# Edits to a minibinder against a Streptomyces transferase

The starting design is a 69-residue minibinder that lays a helix across strands of a Streptomyces transferase and pairs one of its own strands with one of the target's. All structures and binding effects here are computed predictions, not measurements.

Target (possibly a single domain): MTTLARPTAPLRADCIADTAGGLTFDVTVDARGGAAHLVLRRREGHQEVFLPLTPGTGGRLRAALPSSVLLPEGCWDAYARVADDEWRLMPGVMDLRAADGRVPYETRHGNLSLRCGPAG

Starting design: MLPINFYLPGGDILRIEVSRRRPSRRERARLVERARRELRREGLEPTAMVLTASDPPPPVSGPRSLADD

Computed backbone of the complex, before any changes:
């Protein structure tokens, strides 16, 4: 085998909002290539947030966005990054009953983004 | 200079400035990953790493990335 390139495989993140204002993301991704992060990039700006993806339950990786990490207002696009490879995340199951001020949503193209609004 | 804010368990923020002007998106990610690895060797496990750009913004991705509405 002369290549490690992956075929196109959708990467989904299940999103859970907690009552403390944080978010948890569970991602099925192969981390054989090194360190793994969930990356949030502000669509109208240049801010980036890297959240470590660490082993969770069921063979999935988990990232947490704590409420103490302040995100400027706007839309933030979500990616998974393993080594030098990066994939635009799609939403999986979303449990947003406790969401407050930072709300995951599905874009028109089926991708996962985060709306941080002045509603907070 | 590229400031990287490392959020630590317990709420403290560690700020590290990297002497690199106009780092690419890829260079920024590699710098974050390296810095996290170094902190882990010292027993520190960041919960988040936040970058704010201090240089002109990188070019917007081509027209296809523009429409992620």
């Amino acid at each position: 085998m002369t290549t490690l390139a992956r075929p196109t495989a959708p990467l989904r993140a299940d999103c859970i909002a907690d009552t403390a204002g944080g978010l948890t993301f569970d991602v099925t991704v192969d981390a054989r290539g090194g360190a793994a992060h969930l990356v949030l990039r502000r669509r109208e700006g240049h801010q980036e947030v890297f959240l470590p993806l660490t082993p969770g339950t069921g063979g999935r990786l988990r990232a947490a966005l704590p409420s103490s990490v302040l995100l400027p207002e706007g839309c933030w696009d979500a990616y998974a990054r393993v080594a030098d490879d990066e994939w635009r995340l799609m939403p999986g199951v979303m449990d947003l009953r406790a969401a407050d001020g930072r709300v995951p949503y599905e874009t028109r193209h089926g991708n996962l983004s985060l709306r941080c609004g002045p509603a907070g | 200079m590229l400031p990287i804010n490392f959020y630590l368990p317990g709420g403290d923020i560690l700020r590290i400035e990297v002497s690199r002007r106009r780092p690419s998106r890829r260079e920024r990610a590699r710098l974050v990953e390296r810095a996290r690895r170094e902190l882990r060797r010292e027993g520190l496990e960041p919960t988040a790493m936040v970058l704010t750009a201090s240089d002109p913004p990188p070019p917007v991705s081509g027209p296809r990335s523009l429409a992620d509405d």

In the binder's third strand, M49 and L51 make backbone hydrogen bonds with target F50 and E48. On the helix, A29 and V32 cover target F50, R28 pairs with target E48, E33 with target R81, and R26 and R30 with target D84. The loop after the strand passes target H46.

Mutant 1. R28N and E33Q replace helix residues that form salt bridges with target E48 and R81; E33 also touches target H37. Carrying both, the binder is predicted to be greatly impaired relative to the parent sequence, meaning the best design so far. N28 hydrogen-bonds to target E48, and Q33 to the backbone of target A83. Neutral amides probably cannot replace the charge pairs, though neither edit is isolated here.

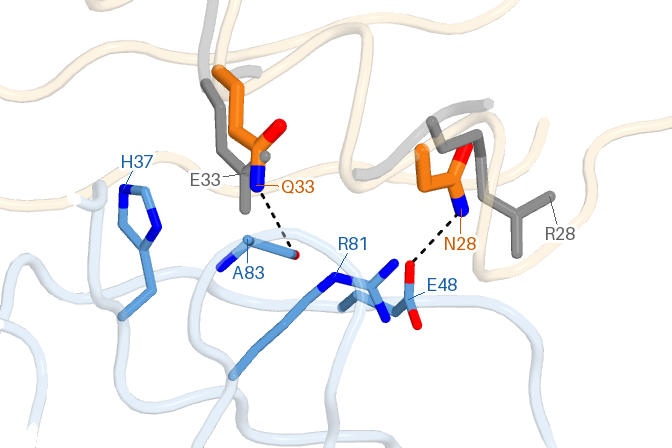
R28N and E33Q with target H37, E48, R81 and A83, showing old side chains in gray, new ones in orange and target residues in blue. Only one of the repeated predictions is pictured each time, with dashes for its possible hydrogen bonds; only those that persist from model to model count as bonds in the text.

Mutant 2. R25Y replaces a helix arginine lying against the like-charged target R41. The R25Y form is predicted to perform worse than the parent sequence. Y25 hydrogen-bonds to target R41 and E86 and rests against R41 and E48. These apparently favorable contacts do not explain the loss.

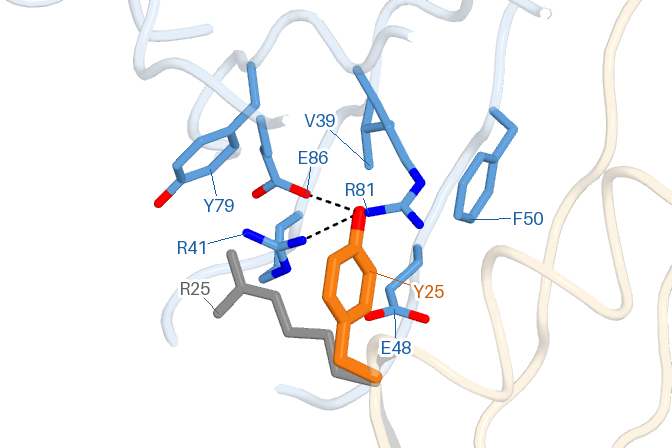
R25Y with nearby target residues, including R41, E48 and E86.

Mutant 3. T47I changes a third-strand residue that grazes target L51, P52, A64 and P66. Swapping it in is expected to give a stronger binder, and the edit is carried forward. I47 keeps those light contacts and also brushes target S68. A modest hydrophobic side chain may suit this largely nonpolar patch while retaining the beta-branching that favors strands.

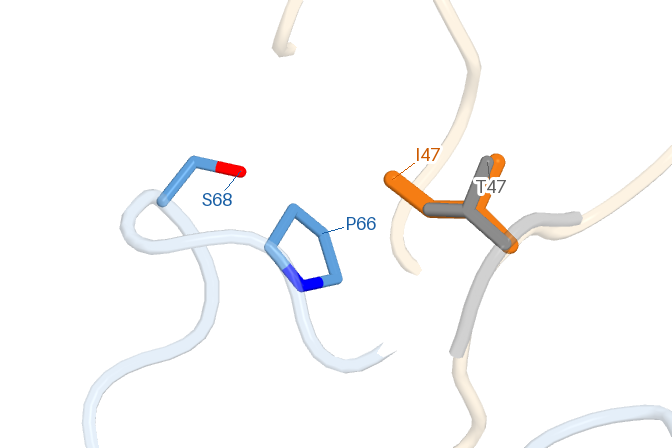
T47I beside target P66 and S68.

Mutant 4. E33D shortens the helix glutamate that touches target H37 and pairs with target R81. With the parent sequence as the baseline, it sharply lowers predicted affinity. D33 only skims target A35 and H37, and the salt bridge is gone. Since the charge is unchanged, reach appears to matter.

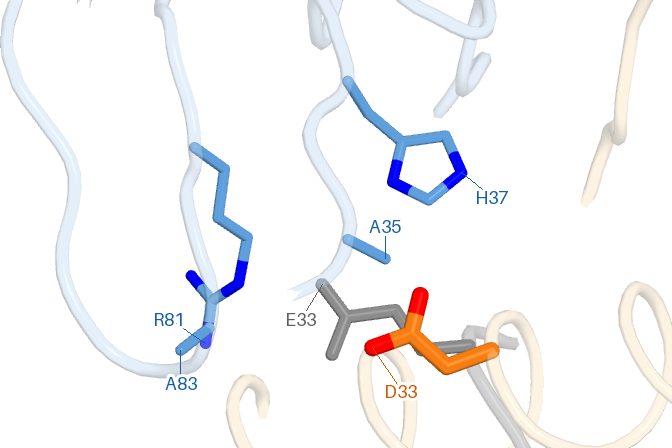
E33D with target A35, H37, R81 and A83.

Mutant 5. R25Y, now alongside I47, replaces the arginine next to target R41. Introduced into the parent sequence, it produces a large predicted loss in binding. Y25 hydrogen-bonds to target R41 and E86 and also meets E48 and F50, while binder E33 loses its packing against target H37 and R81. The ring may disturb how the helix sits.

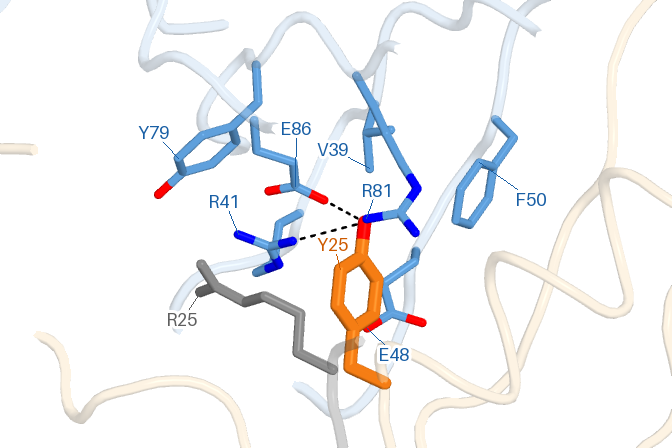
R25Y among target residues including R41, F50, R81 and E86.

Mutant 6. A53S adds a hydroxyl to a loop residue resting on target H46. Carrying it, the binder is about unchanged in predicted binding, and the parent sequence stays. S53 keeps the same contact. Changes elsewhere may cancel: for example, binder R28 gains a hydrogen bond to the backbone of target H46, while binder E33 loses its packing against target H37.

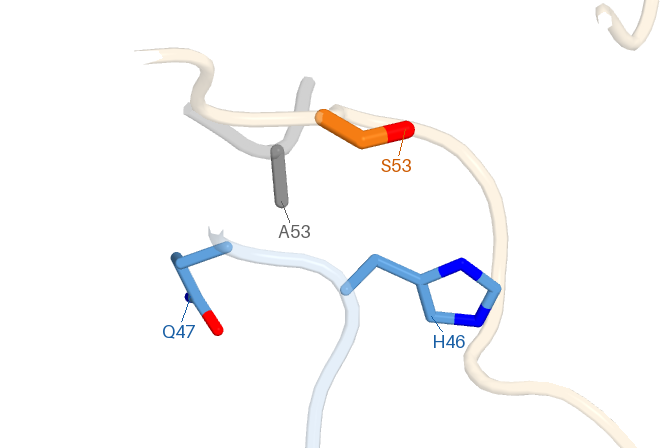
A53S beside target H46 and Q47.

Mutant 7. R36M replaces a helix arginine that hydrogen-bonds to target H37 and lies against target P52. The R36M form is computed to perform worse than the parent sequence. M36 still covers the proline but loses the hydrogen bond, and binder E33 also comes away from target H37. The position seems to need a polar tip as well as a long aliphatic stem.

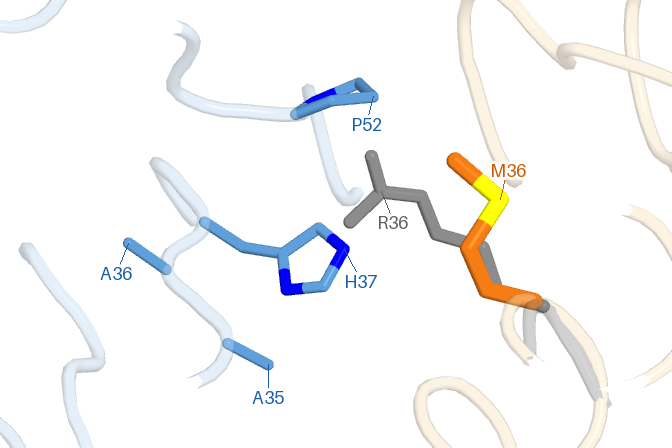
R36M with target A35, A36, H37 and P52.

Mutant 8. L51V shortens a strand residue that pairs with the backbone of target E48 and touches both E48 and F50. Swapping it in is predicted to strengthen binding, and it joins the parent sequence. V51 keeps its hold on target E48 but leaves F50, while binder T52, A53 and P57 gain contacts with target H46, A53 through a backbone hydrogen bond. Valine's smaller size and strand preference may let the pairing extend into the loop.

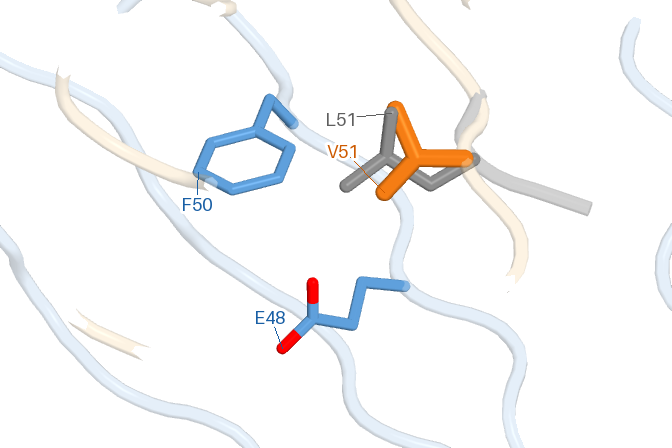
L51V with target E48 and F50.

Mutant 9. A67S alters a residue near the C terminus that has no lasting target contact. Relative to the parent sequence, it keeps predicted affinity near baseline and is not retained. S67 is equally unengaged, which probably explains the indifference, although binder V51 gains contact with target F50.

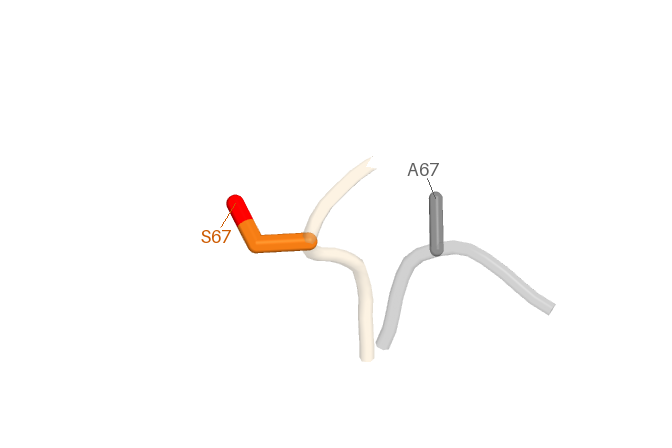
A67S, with the old binder overlaid on the new pose and no target residue close enough to draw.

Mutant 10. R25Y, now alongside I47 and V51, replaces the arginine lying against target R41. Introduced into the parent sequence, it produces a predicted loss in binding. Y25 again hydrogen-bonds to target R41 and E86, but binder R26 loses its salt bridge to target D84, and binder E33 its packing against target R81. Tyrosine fares poorly in all three backgrounds, perhaps because arginine's charge suits the nearby target acids E48 and E86.

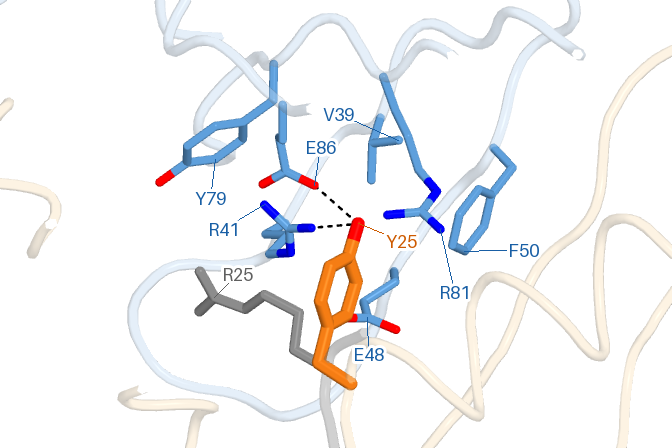
R25Y with surrounding target residues, including R41, E48, R81 and E86.

Mutant 11. P58L replaces a loop proline that makes no consistent contact with the target. Carrying it, the binder is modelled as essentially unchanged in binding, so the parent sequence stands. L58 finds no partner either, and binder P57 slips off target H46, suggesting that this contact contributes little.

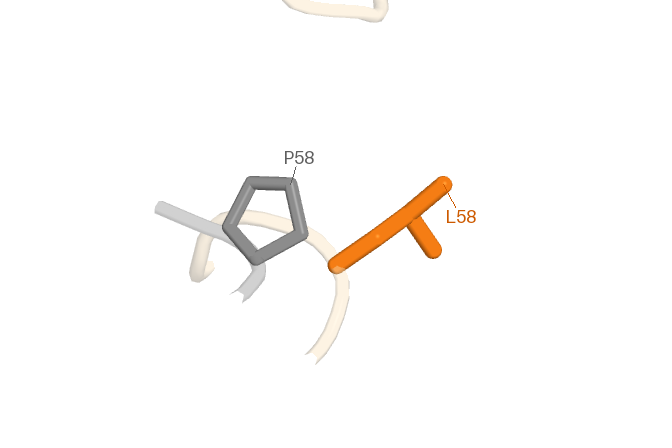
P58L, with no target residue near enough to show.

Mutant 12. V32A and E33R change the helix valine on target F50 and the glutamate that touches target H37 and pairs with R81. This form is predicted to perform far worse than the parent sequence. It cannot be placed reliably on the target, so its contacts are unknown. Reduced cover of the phenylalanine and repulsion from the target arginine are both plausible, but their effects cannot be separated.

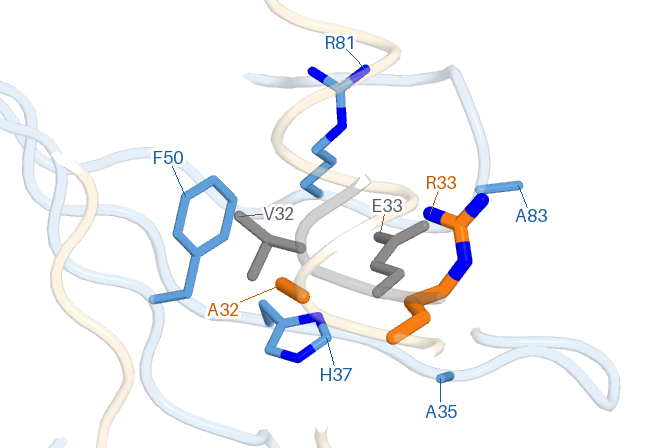
V32A and E33R with target residues including H37, F50 and R81.

Mutant 13. R28H replaces the helix arginine that lies along target E48 and forms a salt bridge with it. Swapping it in is expected to leave a much weaker binder. The modelled placement is too uncertain to assign contacts. Histidine is shorter and mostly neutral, so, like the earlier asparagine, it probably cannot sustain the charge pair.

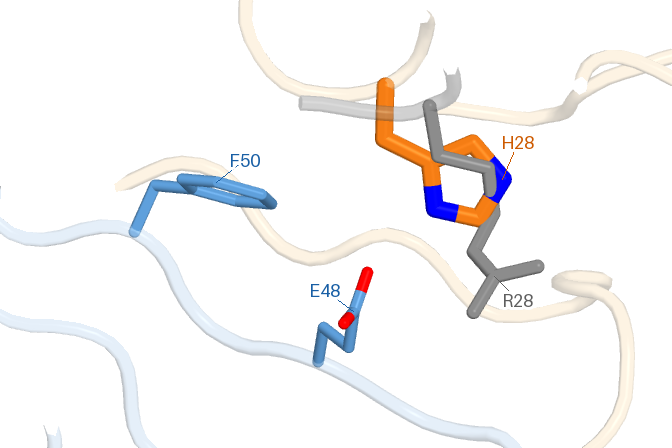
R28H with target E48 and F50.

Mutant 14. P57G removes a loop proline that rests on target H46. With the parent sequence as the baseline, computed affinity stays about level, and the edit is not kept. G57 only brushes the histidine, and binder T52 also loses its packing there. Neither the ring's contact nor its rigidity seems important.

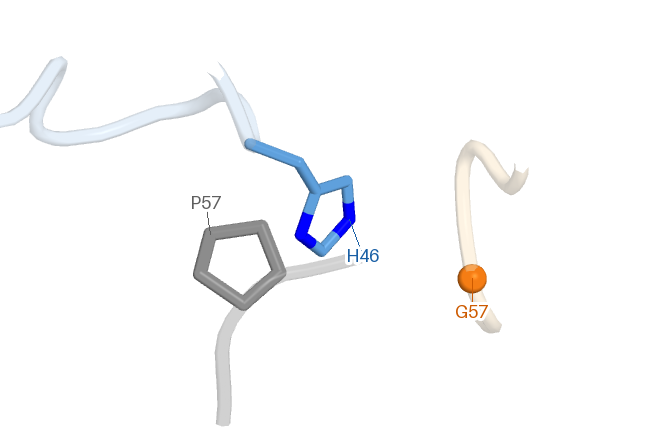
P57G near target H46, with the old binder overlaid on the new pose.

Mutant 15. P56S changes the neighboring proline, which also touches target H46. Introduced into the parent sequence, it produces no clear change in predicted binding and is not retained. S56 has no persistent target contact, and binder P57 leaves the histidine too. Packing from these prolines again appears dispensable.

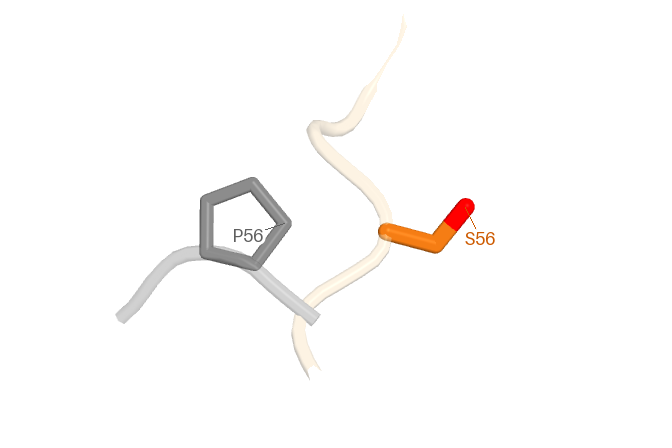
P56S, with the old binder overlaid on the new pose and no target residue within drawing range.

Mutant 16. A29S adds a hydroxyl to the helix alanine tucked against target F50 and R81. Carrying it, the binder is predicted to be impaired relative to the parent sequence. S29 keeps both contacts, but binder R26 loses its salt bridge to target D84, and binder P57 leaves target H46. Burying a polar group against an aromatic ring may be costly.

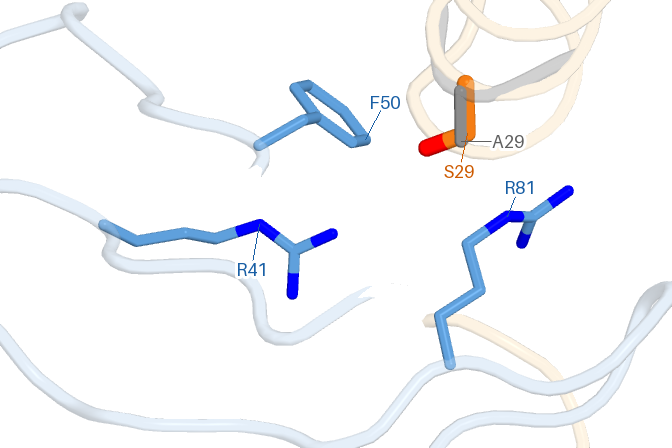
A29S with target R41, F50 and R81.

Mutant 17. I47W enlarges the strand residue that lightly touches target L51, P52, A64, P66, S68 and V69. The I47W form is computed to perform far worse than the parent sequence. W47 presses against target P66, and binder V51 shifts its packing from target E48 to F50. The indole is probably too bulky for a space that suits isoleucine and may displace the strand.

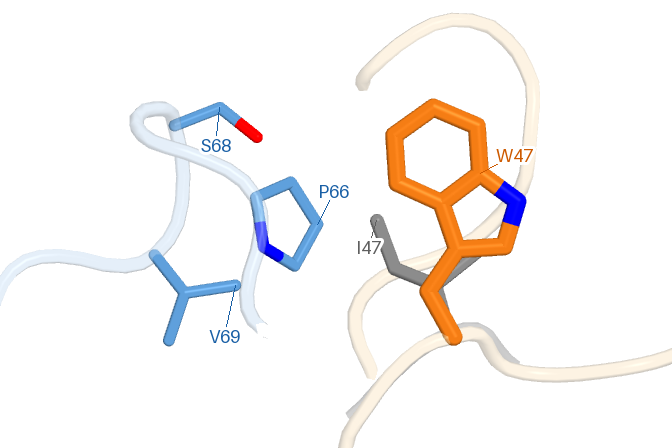
I47W with target P66, S68 and V69.

Mutant 18. T52N and A53P change two loop residues resting on target H46, with A53 also bonded to it backbone to backbone. Swapping in both is predicted to give a stronger binder, and both are carried forward. N52 touches target H46 and hydrogen-bonds to its backbone, while P53, lacking an amide hydrogen, merely grazes target Q47. Asparagine may replace the lost bond while proline stiffens the loop, but neither can be credited alone.

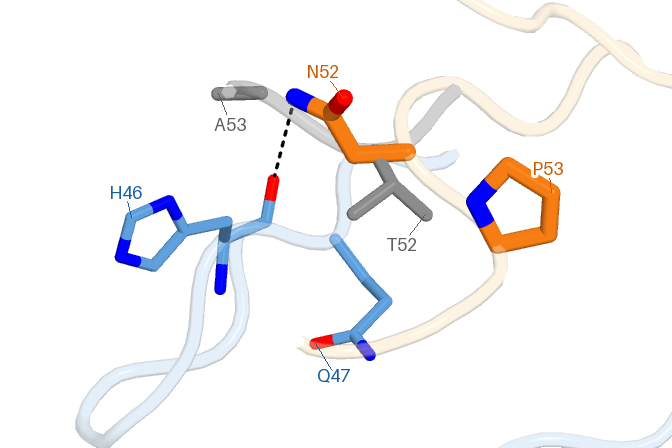
T52N and A53P with target H46 and Q47.

Mutant 19. Y7F and R36K alter the first-strand tyrosine on target V69 and the helix arginine that bonds to target H37 and covers P52. Together they keep predicted affinity near that of the parent sequence and are not retained. F7 still touches the valine, and K36 keeps the hydrogen bond while leaving the proline. Taken with R36M, this suggests that the bond matters more than the packing at binder position 36.

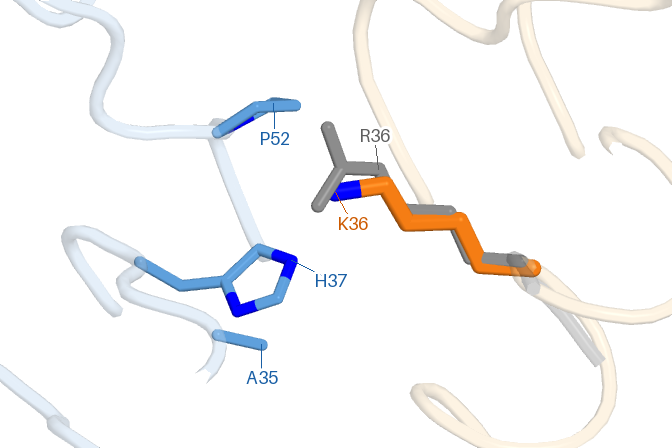
R36K with target A35, H37 and P52.

The best design overall is mutant 18, which carries T47I, L51V, T52N and A53P. It is predicted to bind far better than the starting design, with a confidently modelled interface.

Final design: MLPINFYLPGGDILRIEVSRRRPSRRERARLVERARRELRREGLEPIAMVVNPSDPPPPVSGPRSLADD

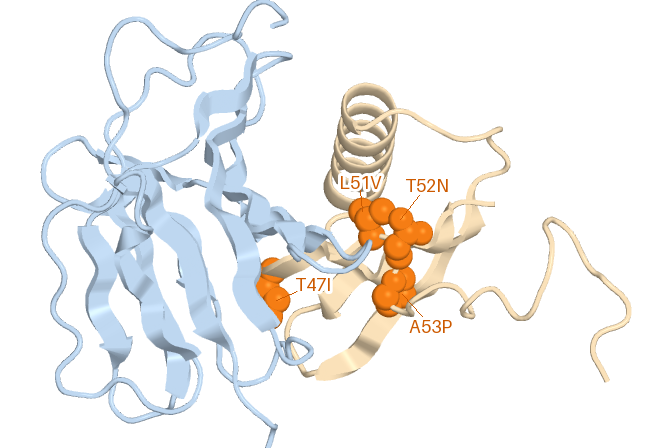
The whole final complex, with the target in pale blue, the binder in pale orange and side chains that differ from the start as orange spheres.

The predictions favor a helix that covers target F50 with small nonpolar side chains, binder A29 and probably V32, flanked by long charged ones. Binder position 28 wants arginine for target E48, position 33 a glutamate long enough to reach target R81, and position 36 a donor such as arginine or lysine for target H37. Shortening or neutralizing these side chains is disfavored, as are serine at binder position 29 and tyrosine at 25.

The predicted gains lie in and just after the paired strand, whose binder positions 49 and 51 hold the target's backbone. They favor moderate, beta-branched hydrophobic residues at 47 and 51, followed by asparagine and proline together at 52 and 53, and argue against the bulk of tryptophan at 47. Binder positions 56 to 58 and 67 appear indifferent to the edits tried.